Client: My target is a MORN repeat variant from Hypericibacter, possibly one domain of the protein: MCQESKTEIRRRTDEAGGFVEETEMVDGQPHGTRRIWSKTGIQIGMAEFSRGKLHGRCLVWFDDGRLYIESSYFEGRLDGEYRSFWPNGKPREAGRYKDGARIGTYQWFDETGKLITEDSDGSPGSGPRVS

My starting minibinder is: MSEEEEKEELEEEVDEIFSKLYKLFEELKEIYQDPKAPKEVREIIKFAIARFFQMLAELDEILSQ

A model of the two together, with the target as the first chain:
Amino acid sequence: MCQESKTEIRRRTDEAGGFVEETEMVDGQPHGTRRIWSKTGIQIGMAEFSRGKLHGRCLVWFDDGRLYIESSYFEGRLDGEYRSFWPNGKPREAGRYKDGARIGTYQWFDETGKLITEDSDGSPGSGPRVS
Amino acid sequence: MSEEEEKEELEEEVDEIFSKLYKLFEELKEIYQDPKAPKEVREIIKFAIARFFQMLAELDEILSQ
């Protein structure tokens, strides 16, 4: 009957017109998607949550609406593919994380799309921690 | 002051705090996109962006109490 666990969409806005944010909430915690738009209506951020923790995709956009960063999280830690892009839309970096640490090959590209470095000392635990 | 008025004042204060945090988010994005930034700085900013979203979620929990 009374279901406090139903999905609600909580909205925040700055009356000075600085941003708009919408967040799916369950029992007072982010659960589902948080989206953030700039004052000009461009989506600038999206993050997926499970019970208040980053879980799933996390996307960041340039101010012109092009994708900038694409990342994945498991319970608040980087886990899965990580990609970023130059303003011209070309790949900037690409790699994978497990439990907050880089694994396998991690690549960096210049603005023309040319591979400039490749880190392969990326056994689990060799990259920066993020949690 | 009524419960509704108290809640409204809190929501306004929260909105202002989040506005400042989103401005910081925009600044982090600008630093991260700088092709002249050292690799180490870019890694630090990547870490900060990840912490930013988690911090917002923790603030939501505190405010929902």

Where does it sit?

Consultant: Its two helices lie across the target's strands and adjoining loops, meeting hydrophobic residues such as Ile36, Phe49, Val60 and Tyr68, and charged ones such as Arg34, Asp63 and Glu93. Every structure and binding outcome here is computed rather than measured. Each trial is compared with the baseline, the best design so far.

Client: The first trial pairs E26Q with E40D. Glu26, on helix 1, sits near target Asp63; Glu40, on helix 2, has no steady partner. Does binding increase, decrease or stay unchanged?

Consultant: It is predicted to increase, so both mutations enter the baseline. Gln26 grazes target Phe19, while Asp40 finds no lasting contact. Removing a negative charge beside Asp63 plausibly helps, though neither mutation is tried alone.

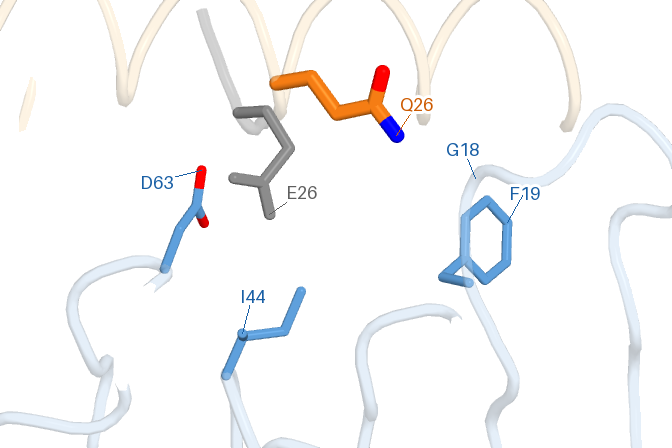
E26Q near target Phe19 and Asp63, with the old side chain gray, the new one orange and target residues blue. Each close-up shows one of several predicted models, with close polar atoms joined by dashes; some don't hold up in repeat predictions, and the text doesn't count them.

Client: Leu56, on helix 2, rests against target Arg34. Is L56V worth synthesizing for tighter binding?

Consultant: No, predicted binding is far worse, with no reliable placement of the binder. Valine is shorter and branches next to the backbone, which may spoil the fit against Arg34.

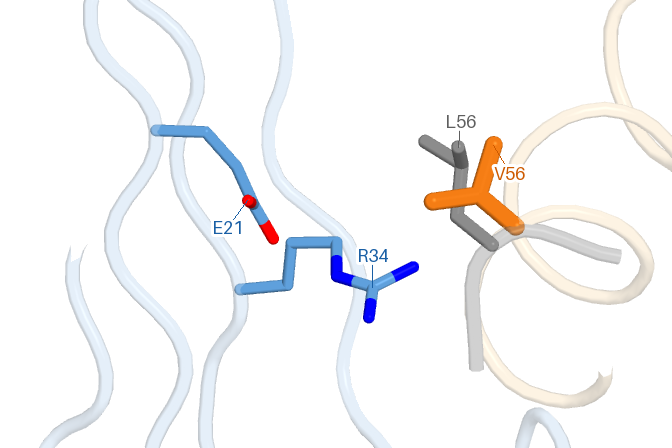
L56V with target Glu21 and Arg34.

Client: Phe53, on helix 2, contacts target Ile36, Ala47, Cys58 and Val60. Is my colleague right that F53E binds more poorly?

Consultant: Yes, far more poorly in the predictions, and the pose becomes uncertain. Replacing the ring with a carboxylate probably leaves a charge unpaired in a hydrophobic patch.

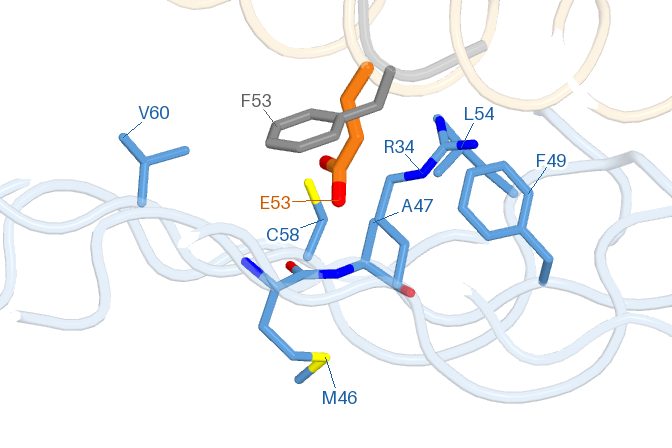
F53E laid onto the earlier pose, with target Ala47, Cys58 and Val60.

Client: Next come E43Y and A50R, on helix 2. Glu43 lies near target Glu93, hydrogen-bonds to Tyr97 and pairs with Arg102; Ala50 touches target Tyr73. Which way does binding move?

Consultant: Predicted binding decreases, and no dependable pose emerges. Tyrosine cannot keep the salt bridge, and arginine may crowd alanine's space; either could be responsible.

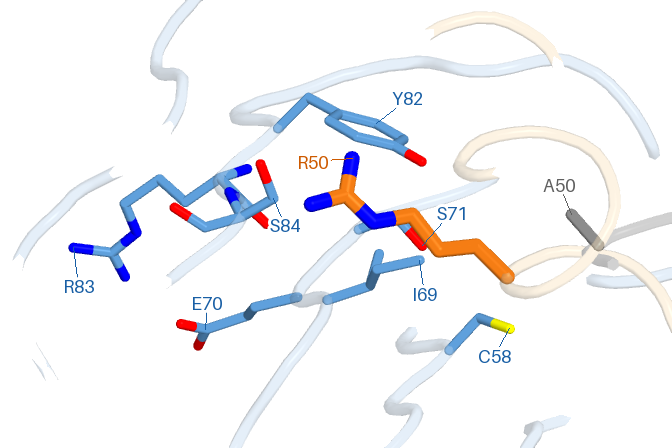
A50R laid onto the earlier pose, with target Cys58, Ile69 and Tyr82.

Client: Back at Leu56, against target Arg34, is L56F worth making?

Consultant: No, it is expected to bind worse, and its placement is unresolved. Aromatic rings can stack on arginine, but this one may be too bulky for the space.

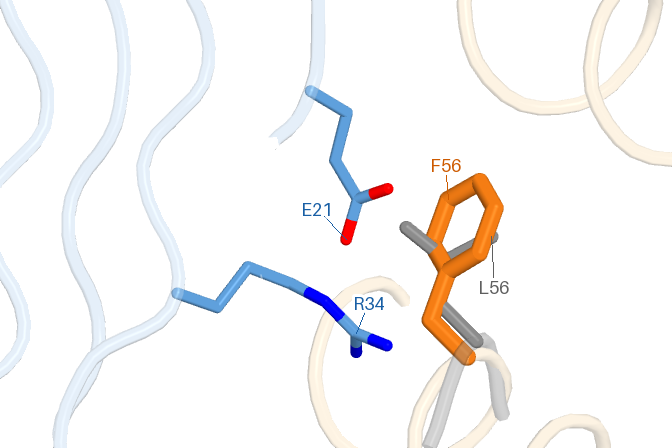
L56F with target Glu21 and Arg34.

Client: L56I changes the same contact with Arg34. My colleague expects weaker binding. Do you?

Consultant: Yes, it is modelled as far weaker, without a trustworthy pose. Isoleucine matches leucine's size, so all three substitutions together suggest that shape matters. Valine and isoleucine, both branched near the backbone and less suited to helices, fare worst.

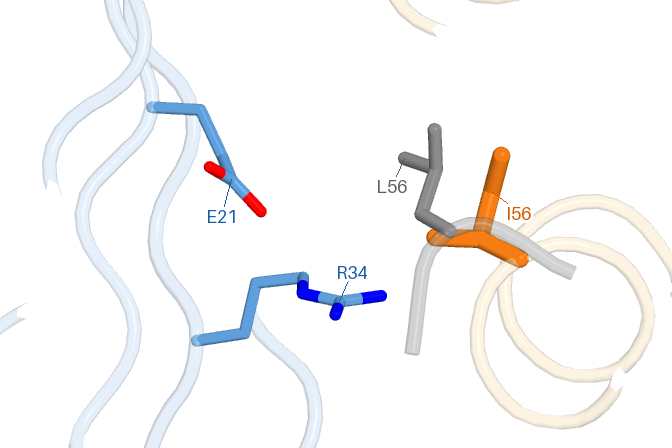
L56I with target Glu21 and Arg34.

Client: Glu61, late in helix 2, leans on target Gln29. How would you classify E61D?

Consultant: As a predicted decrease. The shorter Asp61 only brushes Gln29. Other contacts shift too, with binder Leu56 leaving target Arg34, so reach may be only part of the explanation.

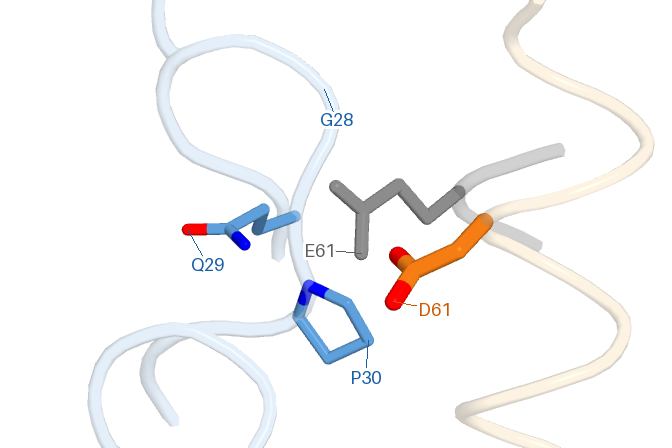
E61D with target Gly28, Gln29 and Pro30.

Client: Lys29, on helix 1, bonds to the backbone of target Trp61 and pairs with Asp63. Ala57, on helix 2, meets target Pro30 and Phe49. Should I make K29H with A57F?

Consultant: No, computed binding is far worse, and the binder has no clear position. Histidine lacks lysine's reach and steady charge, and phenylalanine may overfill alanine's niche. Their effects cannot be separated.

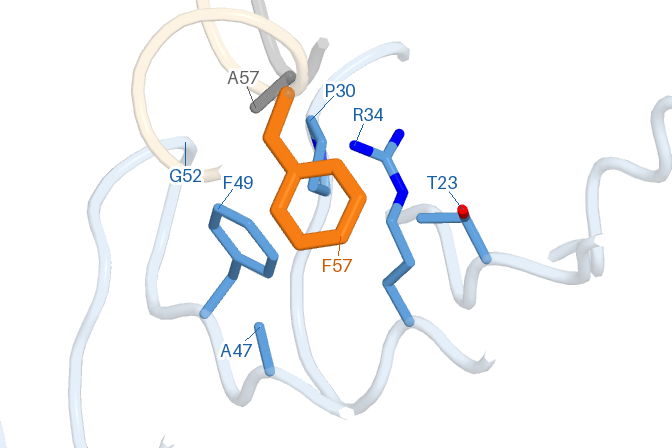
A57F laid onto the earlier pose, with target Pro30 and Phe49.

Client: Lys46, on helix 2, touches target Tyr82, pairs with Glu93 and hydrogen-bonds to Tyr106. Is K46R weaker, as my colleague thinks?

Consultant: The predictions agree. Arg46 keeps the Glu93 salt bridge and reaches target Trp108, but loses both tyrosines. Binder Gln54 also loses its hydrogen bonds to the target backbone. The broader tip probably shifts the helix.

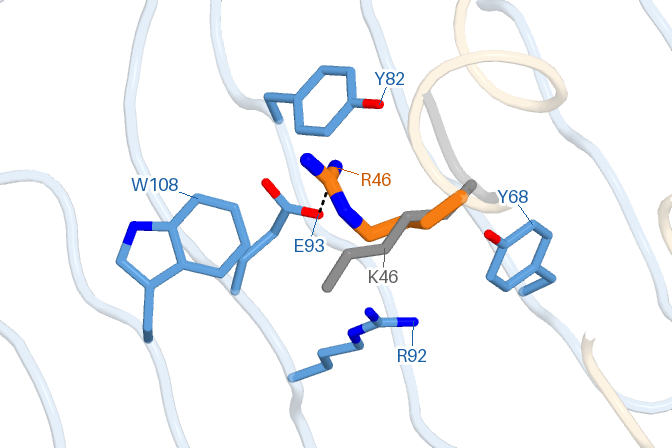
K46R, the old binder laid onto the new pose, with target Tyr82, Glu93 and Trp108.

Client: What does A57G do to binding, given alanine's contacts with target Pro30 and Phe49?

Consultant: Predicted binding falls sharply, leaving no credible pose. Glycine removes the contacting methyl group and tends to loosen helices; both could contribute.

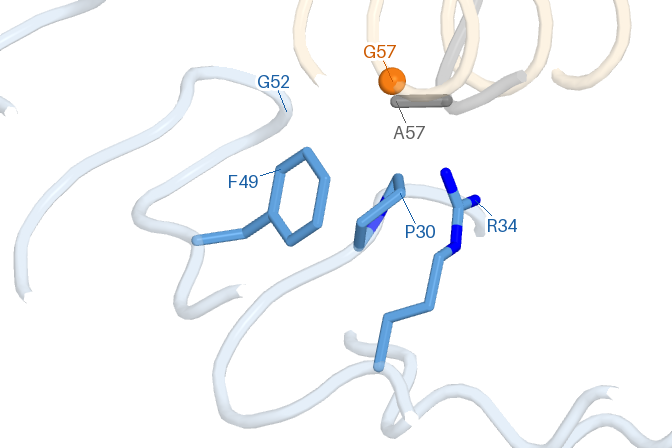
A57G with target Pro30 and Phe49.

Client: Phe25, on helix 1, lies against target Ile44. Does F25L merit synthesis?

Consultant: No, the models favor the baseline. Leu25 scarcely reaches Ile44, suggesting that this hydrophobic spot needs the larger ring.

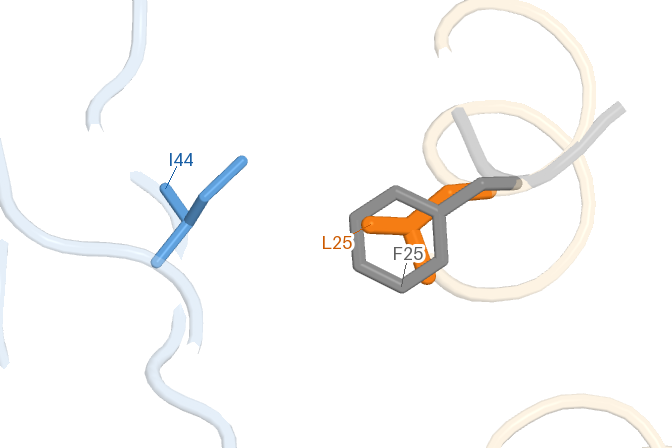
F25L with target Ile44.

Client: Gln33, at the end of helix 1, touches target Phe62. My colleague suspects Q33M binds more poorly. Your opinion?

Consultant: No, it is predicted to bind more strongly and becomes the baseline. Met33 keeps Phe62, adds target Tyr68, Trp86, Pro87 and Arg92, and hydrogen-bonds to Tyr68 through its backbone. A flexible, nonpolar chain likely suits this aromatic cluster.

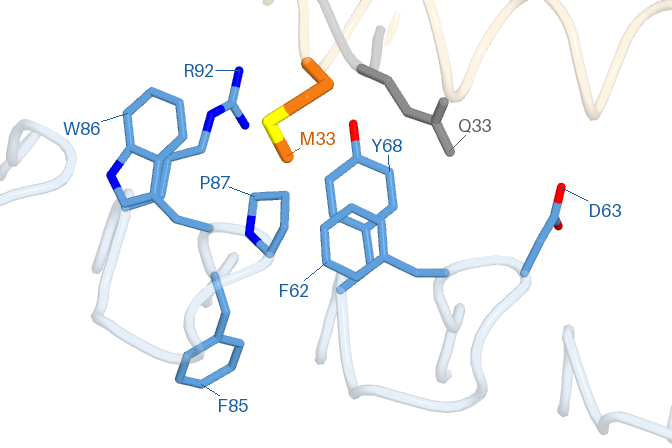
Q33M with target Phe62, Tyr68, Trp86, Pro87 and Arg92.

Client: In this baseline Phe25 contacts target Val60, and Gln54, on helix 2, hydrogen-bonds to the backbone of target Gly52 and Leu54. How do you classify F25H with Q54W?

Consultant: As a large predicted decrease, with the pose in doubt. Histidine makes a hydrophobic contact more polar, and tryptophan replaces a bonding amide with bulk. Either might account for it.

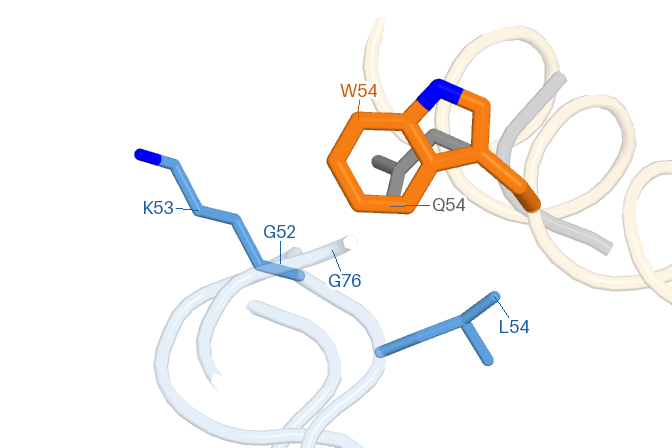
Q54W with target Gly52, Lys53 and Leu54.

Client: Phe18, on helix 1, rests on target Arg12. Is F18K worth making?

Consultant: Likely yes: modelled binding improves, and it joins the baseline. Lys18 forms a salt bridge with target Glu21, which apparently outweighs the nearby positive charges of target Arg12 and Arg34.

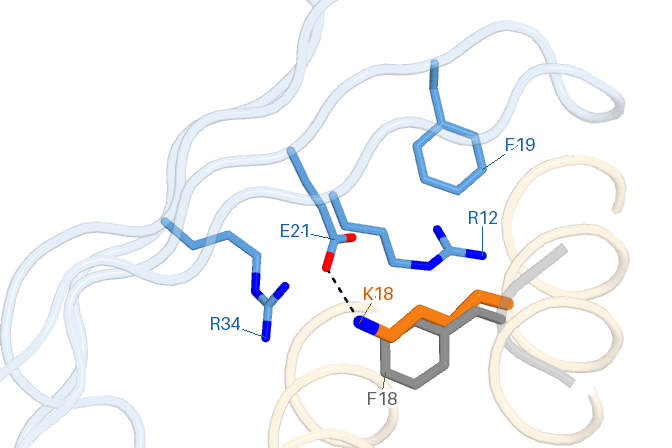
F18K with target Arg12, Glu21 and Arg34.

Client: Glu61 now hydrogen-bonds to target Gln29 and touches Pro30. Is my colleague correct that E61T weakens binding?

Consultant: No, predicted binding is comparable, and the baseline stays. Thr61 only skims target Gly28, Gln29 and Pro30. The contacts don't explain why threonine is tolerated when aspartate is not.

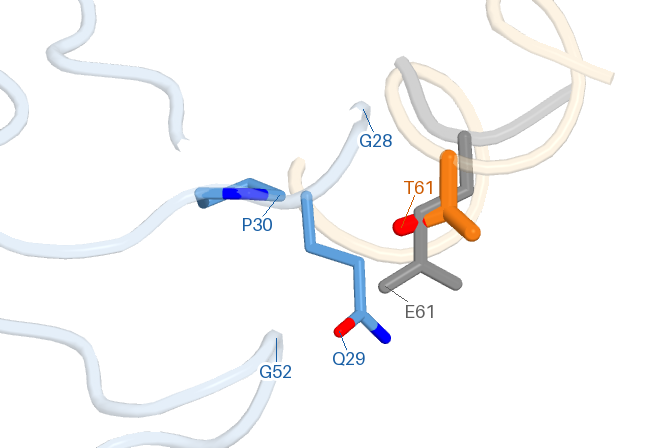
E61T with target Gly28, Gln29 and Pro30.

Client: Take M33R with Q54E. Met33 sits in the target's aromatic cluster, and Gln54 bonds to its backbone. Up, down or unchanged?

Consultant: Down, by prediction. Arg33 keeps target Phe62, Pro87 and the backbone bond to Tyr68, but loses Trp86 and Arg92. Glu54 touches target Leu54 without the hydrogen bonds, perhaps because it cannot donate any. Both losses may matter.

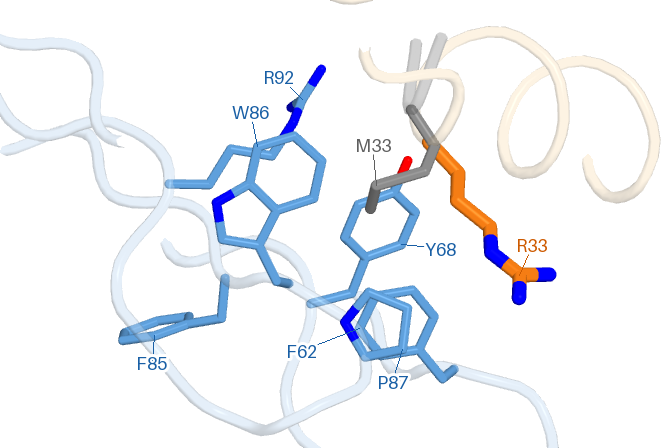
M33R with target Phe62, Tyr68, Trp86 and Pro87.

Client: Ser19, on helix 1, hydrogen-bonds to target Asp14. Should I synthesize S19R?

Consultant: Likely yes; it is expected to bind more tightly and is carried forward. Arg19 forms a salt bridge with Asp14 and touches target Ala16. Its length and charge seem to suit this loop.

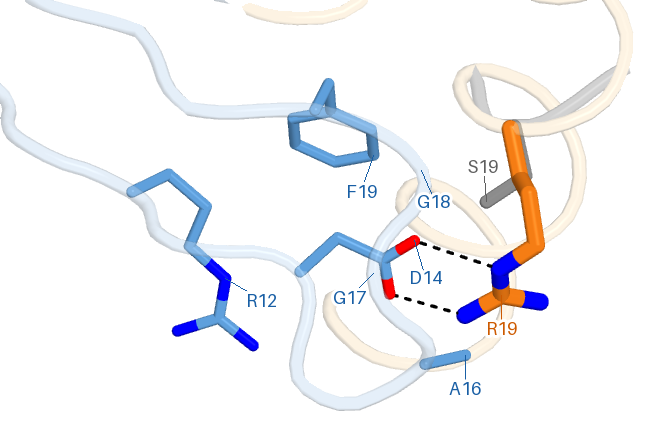
S19R with target Asp14 and Ala16.

Client: Which design is best overall?

Consultant: The one carrying F18K, S19R, E26Q, Q33M and E40D, with a confidently modelled interface and far better predicted binding than the start: MSEEEEKEELEEEVDEIKRKLYKLFQELKEIYMDPKAPKDVREIIKFAIARFFQMLAELDEILSQ

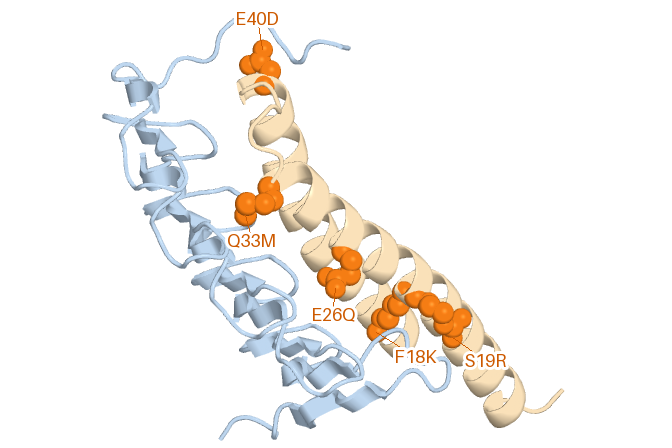
The final complex, target pale blue and binder pale orange, with side chains that differ from the start as orange spheres.

Client: So what does this target want?

Consultant: The predictions favor aromatic rings at binder positions 25 and 53, over target Ile36 and Val60, and methionine at 33 among the target's aromatics. They favor close fits from Leu56 against target Arg34 and Ala57 against Pro30 and Phe49.

Around these, they favor complementary charges: binder Lys18 for target Glu21, Arg19 for Asp14 and Lys46 for Glu93. On evidence from paired mutations only, keep binder Lys29 and a neutral Gln26 near target Asp63, along with binder Glu43, Ala50 and Gln54.

They argue against a negative charge at 53, glycine at 57 and aspartate at 61. Even conservative swaps such as L56I and K46R lower predicted binding, so matching size or charge alone is not enough.